Designing a nanobody against a DUF3861 protein

The starting design is a nanobody set against a mostly helical patch of a DUF3861 domain-containing protein from Desulfobaculum bizertense.

Target sequence: MKHTYRVALKELALSQKGAGRSLQFEFGSHDDVFAILERLSGNDALDEDTRAALIVGVKTLGSALLSNPKSPEMSQLLPHFKGLMMELKAVFTENP

Starting nanobody: EVQLVESGGGLVQAGGSLRLSCVASGIDIDDDVMAWYRQPPGNERDWVATIFMGFRYYADSVKGRFTVSRDNAKNTLYLQMNSLEPEDTATYYCWDSDSGIWGQGTLVTVSS

In silico complex, binder last:
Amino acid sequence: MKHTYRVALKELALSQKGAGRSLQFEFGSHDDVFAILERLSGNDALDEDTRAALIVGVKTLGSALLSNPKSPEMSQLLPHFKGLMMELKAVFTENP
Amino acid sequence: EVQLVESGGGLVQAGGSLRLSCVASGIDIDDDVMAWYRQPPGNERDWVATIFMGFRYYADSVKGRFTVSRDNAKNTLYLQMNSLEPEDTATYYCWDSDSGIWGQGTLVTVSS
Repeated sequence: MKHTYRVALKELALSQKGAGRSLQFEFGSHDDVFAILERLSGNDALDEDTRAALIVGVKTLGSALLSNPKSPEMSQLLPHFKGLMMELKAVFTENP
Repeated sequence: EVQLVESGGGLVQAGGSLRLSCVASGIDIDDDVMAWYRQPPGNERDWVATIFMGFRYYADSVKGRFTVSRDNAKNTLYLQMNSLEPEDTATYYCWDSDSGIWGQGTLVTVSS
């Protein structure tokens, strides 16, 4: 089972110069990210925005790092990503 | 001493299925980034699939046909290969990130 997601980043207006910039990209994942967010919603240690940022952040990062993990560009990052995920598992007390 | 041993390869007709196994010893694979690679005859090793915790990723050429999984109780990584095509013919290797080691490989031949 796979999912395809579109991530949209839109700069919010703090001044007229910053308004309207945006970036979009797509990534695939085996994970149902929304089901994961729902499953983890009972963790009272984190607010909703922080939880979403962490989960979406590691799923997008994982998509980049775990597609061909021996590639020269990604191999140096892989141990750090593993360490981050192990710490997040401890924070959520379950796999994010 | 870490050892990875692949098995399950063989000769299969196009459209068929095979399930590969990679049994690990000397390490606990539960938390590792592990991957399947394949080396077609006369070519370089190509990435096939990666598993880590809840993550699973696949090369475009195998998406929807191959499924990677693991059984932590048996310390075993699997690759279920369905709808096999002649282009899937290769020696398949499992790889473990923490040890950096490869298995010896298992040959898959898909006849047309």

Residues are numbered sequentially along each chain, not by an antibody scheme. All structures and outcomes here are computed, and none has been checked by experiment.

The binder's CDR2 loop covers target Leu66, Phe81 and Met85. Its framework lies along the target loop from Ser67 to Lys70, while CDR1 and CDR3 each form a salt bridge to target Lys82. Every edit is to the binder, and each variant is compared with the template, the best design so far.

Variant 1. What does Tyr57Phe + Trp95Tyr do? Result: The pair is predicted to be very harmful. In the template, CDR2's Tyr57 touches target Gly62, Ser63 and Leu66 and hydrogen-bonds to the Ser63 backbone, while CDR3's Trp95 rests against target Pro69 and Lys70. The variant has no reliable pose, and neither edit can be blamed alone.

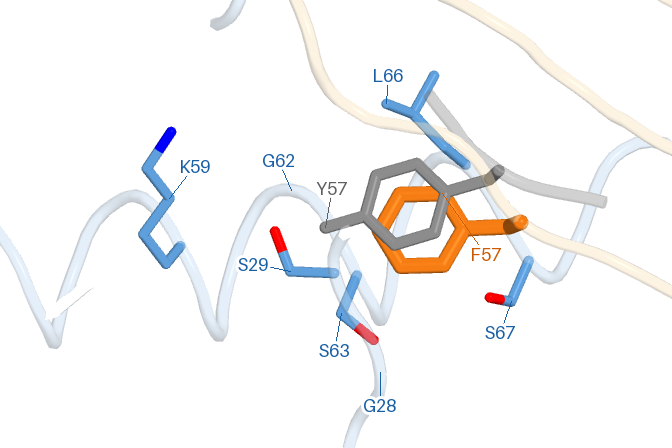
Tyr57Phe near target Gly62, Ser63 and Leu66, with the old side chain gray, the new one orange and target residues blue. These views use one predicted model apiece and draw its polar contacts as dashes; a bond that most other predictions lack is treated as absent in the text.

Variant 2. How does Phe52Ser + Tyr57Asp fare? Result: The prediction is very harmful, with no dependable pose. CDR2's Phe52 normally nestles among target Leu66, Phe81, Lys82 and Met85. Replacing two rings with small polar groups probably strips cover from this oily surface.

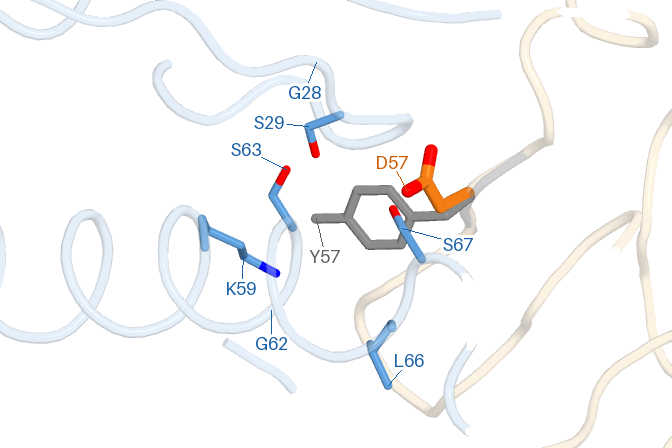
Tyr57Asp, overlaid on the template pose, near target Ser63 and Leu66.

Variant 3. What about Tyr57Phe alone? Result: It is predicted to be harmful, though less so than variant 1. The ring stays, but the hydroxyl that presumably bonds to target Ser63 goes. A ring may suit this spot poorly without that partner, although the pose is too uncertain to tell.

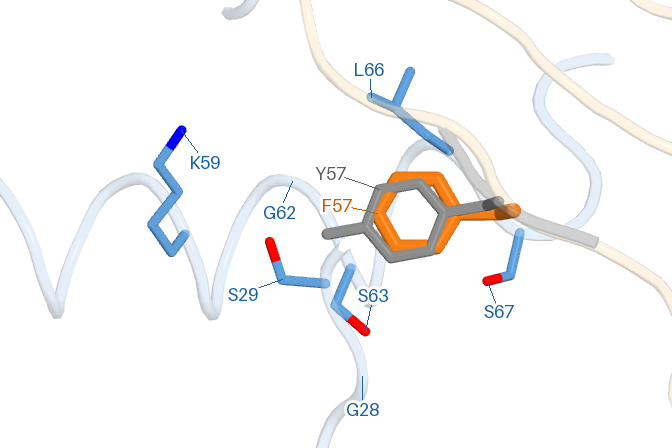
Tyr57Phe beside target Gly62, Ser63 and Leu66.

Variant 4. What follows from Phe52Ile? Result: This edit is predicted to be very harmful, and no convincing pose emerges. Isoleucine is still hydrophobic, which suggests that spanning target Leu66, Phe81 and Met85 takes the size or flat shape of a ring.

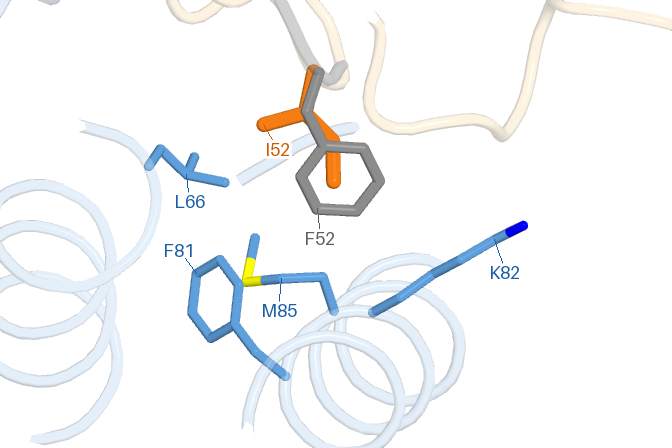
Phe52Ile, overlaid on the template pose, among target Leu66, Phe81, Lys82 and Met85.

Variant 5. What is the effect of Gly54Arg? Result: A very harmful one is predicted. CDR2's Gly54 only grazes target His30 and Asp31, and the variant cannot be placed reliably. A long, positive side chain may crowd the site or be repelled by nearby target Lys59.

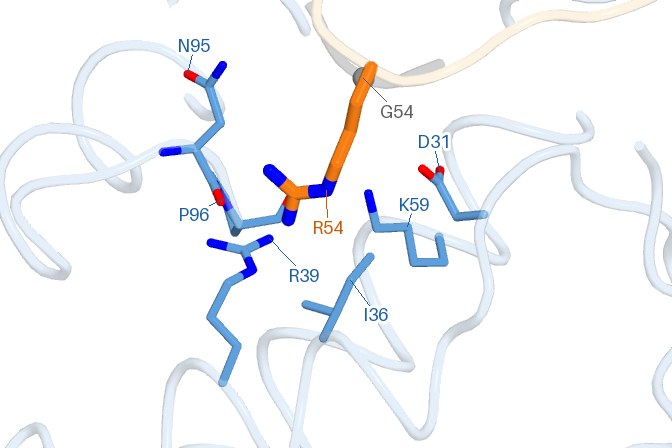
Gly54Arg, overlaid on the template pose, near target Asp31, Arg39 and Lys59.

Variant 6. How does Asp32Asn + Gly100Asp compare? Result: Together they are predicted to be helpful, and the variant becomes the template. In CDR1, position 32 trades its salt bridge with target Lys82 for a hydrogen bond. In CDR3, position 100 had no steady contact and now forms a salt bridge with target Lys70. Binder Met53 also reaches target Met86. The new charge pair is a plausible cause, but neither edit is tested alone.

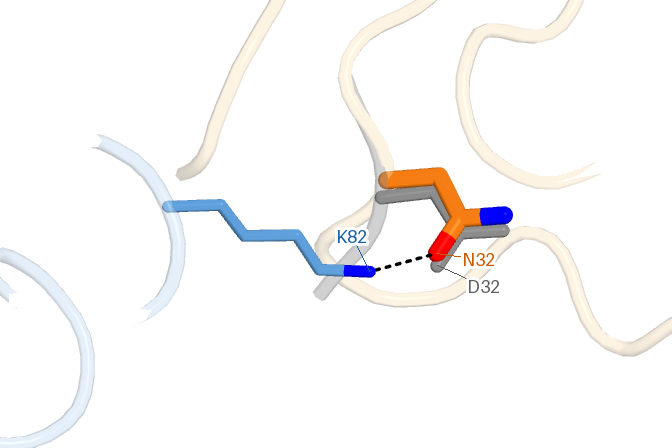
Asp32Asn beside target Lys82.

Variant 7. What does Tyr58Arg do? Result: It is predicted to be harmless, with no real gain, so the template stays. This CDR2 position brushes target Met1 before and Lys2 after, probably too lightly to matter. Binder Lys63 ends up near the like-charged target Lys2, and binder Met53 leaves target Met86.

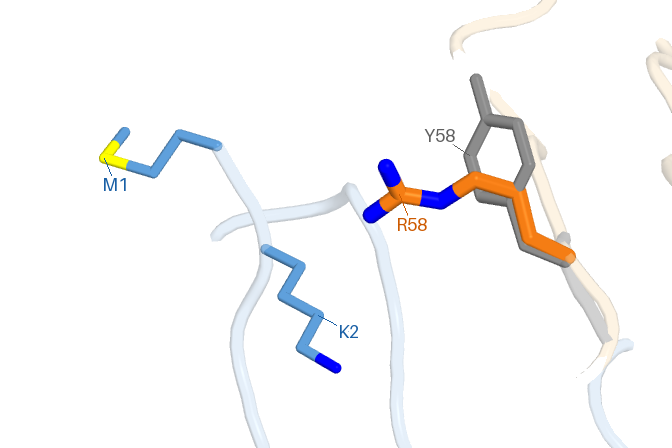
Tyr58Arg near target Met1 and Lys2.

Variant 8. How does Thr50Ile fare? Result: The edit is predicted to be very harmful and leaves no trustworthy pose. CDR2's Thr50 fits against target Leu66 and Pro69 and hydrogen-bonds to the Leu66 backbone. Isoleucine adds bulk and lacks the hydroxyl, and either could spoil that fit.

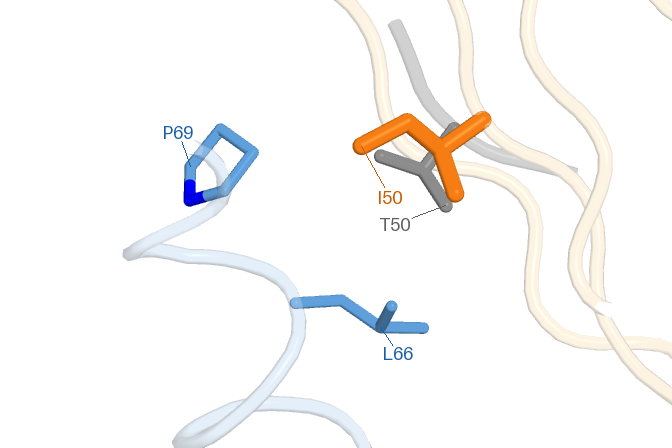
Thr50Ile beside target Leu66 and Pro69.

Variant 9. What happens with Trp95Val? Result: The prediction is harmless, about level with the template, which is kept. Valine gives up tryptophan's contacts with target Pro69 and Lys70. Binder Val33 also leaves target Leu66 and Pro69, and binder Tyr37 loses its hydrogen bond to target Asn68. New contacts may compensate: binder Asp30 and Asp31 form salt bridges to target Lys89, and Asp30 hydrogen-bonds to target Asn95.

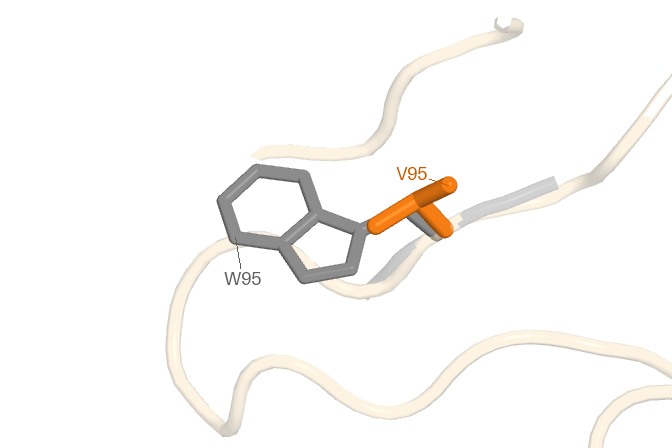
Trp95Val, with the old binder overlaid on the new pose and no target residue close enough to draw.

Variant 10. What comes of Val33Asn + Arg56Leu? Result: The combination is predicted to be very harmful, with the pose left uncertain. CDR1's Val33 leans on target Leu66 and Pro69, whereas CDR2's Arg56 only skims target Met1 and His30. A polar amide on nonpolar surface is the likelier problem, but the edits are not separated.

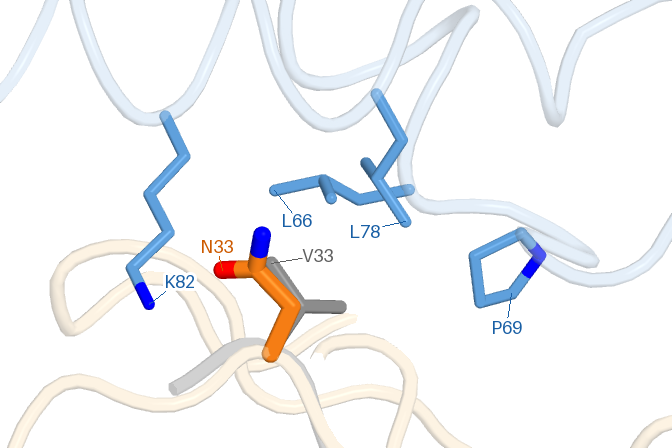
Val33Asn, overlaid on the template pose, near target Leu66, Pro69 and Leu78.

Variant 11. What about Thr50Met? Result: It is predicted to be very harmful, and no reliable pose is found. Methionine is more flexible than isoleucine, yet it too outsizes threonine and cannot replace the hydroxyl's presumed bond to the target Leu66 backbone.

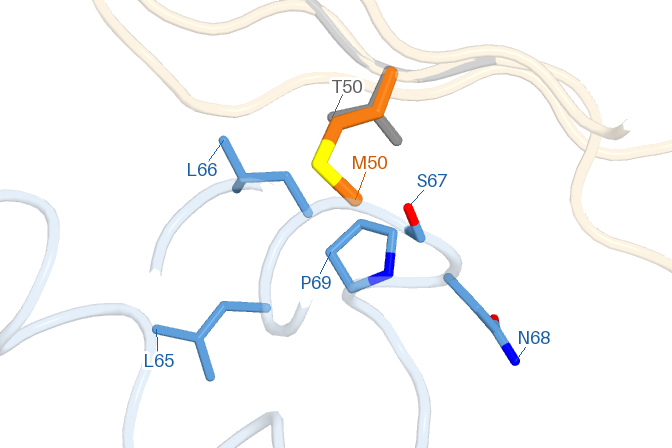
Thr50Met, overlaid on the template pose, near target Leu66, Asn68 and Pro69.

Variant 12. What does Gly54Ser do? Result: The edit is predicted to be helpful and joins the template. Glycine had no steady contact, but serine hydrogen-bonds to target Asp31, while binder Met53 loses touch with target Met86. Set beside variant 5, this suggests room for a small hydrogen-bond donor but not a long, charged one.

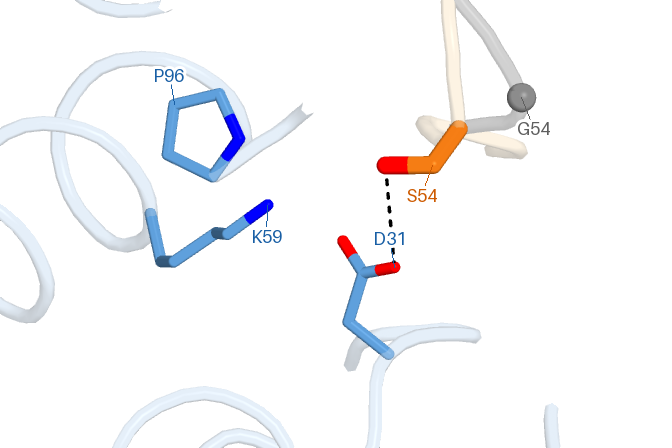
Gly54Ser near target Asp31, Lys59 and Pro96.

Variant 13. How does Thr50Leu + Phe52Thr compare? Result: A very harmful effect is predicted, without a credible pose. The edits remove the hydroxyl facing target Leu66 and the ring against target Phe81 and Met85. Earlier single edits at both positions were costly, so either could be responsible.

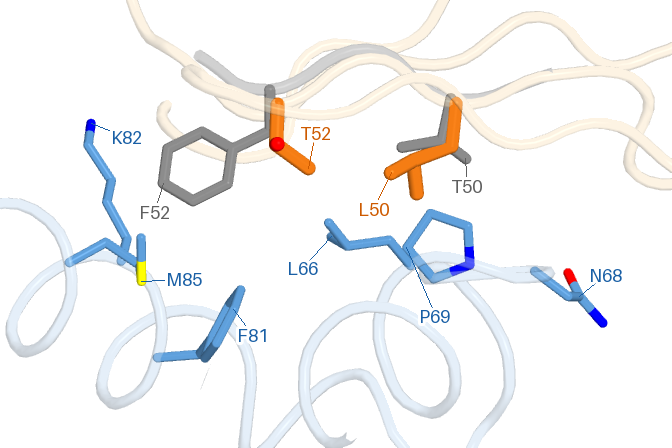
Thr50Leu + Phe52Thr, overlaid on the template pose, near target Leu66, Pro69, Phe81 and Met85.

Variant 14. What is the effect of Tyr57Val? Result: It is predicted to be helpful and is carried forward. Valine gives up target Gly62 and Ser63, hydrogen bond included, and sits against Leu66 and Ser67. Binder Ser54 gains a hydrogen bond to target Lys59, and binder Phe55 gains contact with target Gly62. Binder Val33, Tyr37 and Met53 lose nonpolar contacts with target Pro69, Lys70 and Lys89, respectively. The tyrosine hydroxyl is thus dispensable in this template, perhaps because compact valine lets CDR2 settle in a way phenylalanine cannot.

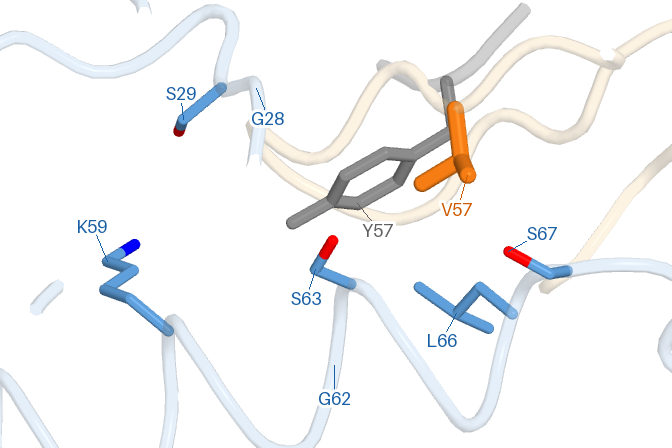
Tyr57Val near target Ser63, Leu66 and Ser67.

Variant 15. What follows from Val33Asp? Result: This change is predicted to be very harmful, and the pose becomes unreliable. Val33 now lies against target Leu66 and Leu78, and burying a charge between leucines is probably costly, even with target Lys82 nearby.

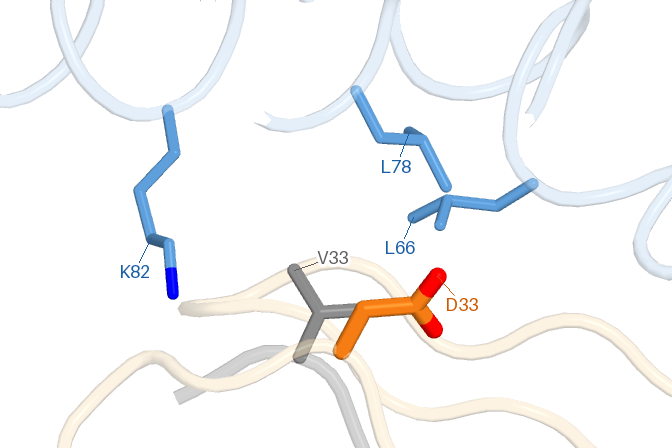
Val33Asp, overlaid on the template pose, near target Leu66, Leu78 and Lys82.

Variant 16. How does Asp31Ser fare? Result: It is predicted to be harmless but no better, and is not adopted. The binder's CDR1 Asp31 has a salt bridge to target Lys89, whereas serine just grazes target Lys82. Binder Val33 regains target Pro69. The bridge may add little, or that regained contact may offset its loss.

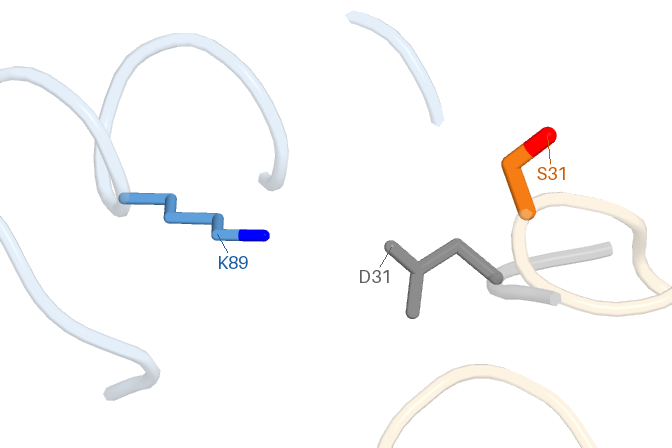
Asp31Ser near target Lys89.

The best design is variant 14, carrying Asp32Asn + Gly54Ser + Tyr57Val + Gly100Asp. It is predicted to be far better than the start, with moderate confidence in its interface.

Final nanobody: EVQLVESGGGLVQAGGSLRLSCVASGIDIDDNVMAWYRQPPGNERDWVATIFMSFRVYADSVKGRFTVSRDNAKNTLYLQMNSLEPEDTATYYCWDSDSDIWGQGTLVTVSS

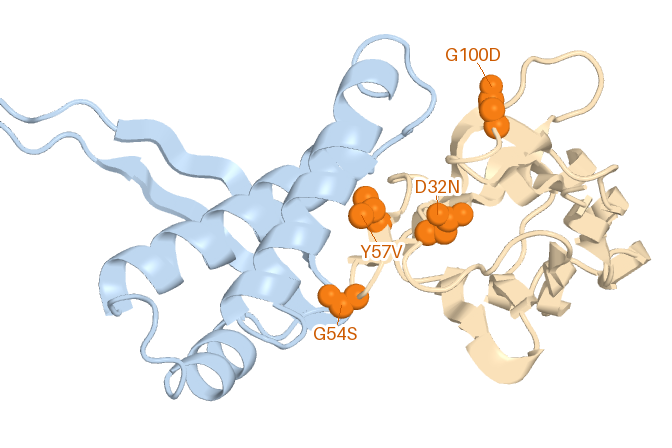
The final complex, with the target pale blue, the binder pale orange and side chains changed from the start as orange spheres.

The predictions favor a binder that covers target Leu66, Leu78, Phe81 and Met85 with nonpolar side chains: an aromatic ring at 52, valine at 33 and compact valine at 57. They also favor small hydroxyl-bearing residues, with Thr50 bonding to the target Leu66 backbone and Ser54 to target Asp31 and Lys59. At the rim, binder Asp100 and Asn32, favored as a pair, meet target Lys70 and Lys82. Binder Phe55, Tyr37, Trp47 and Asp98 also make interface contacts but are never edited. Positions 31, 58 and 95 each tolerate the one substitution tried alone. The predictions argue against larger nonpolar residues at 50, losing the ring at 52, polar or charged groups at 33, arginine at 54 and phenylalanine at 57.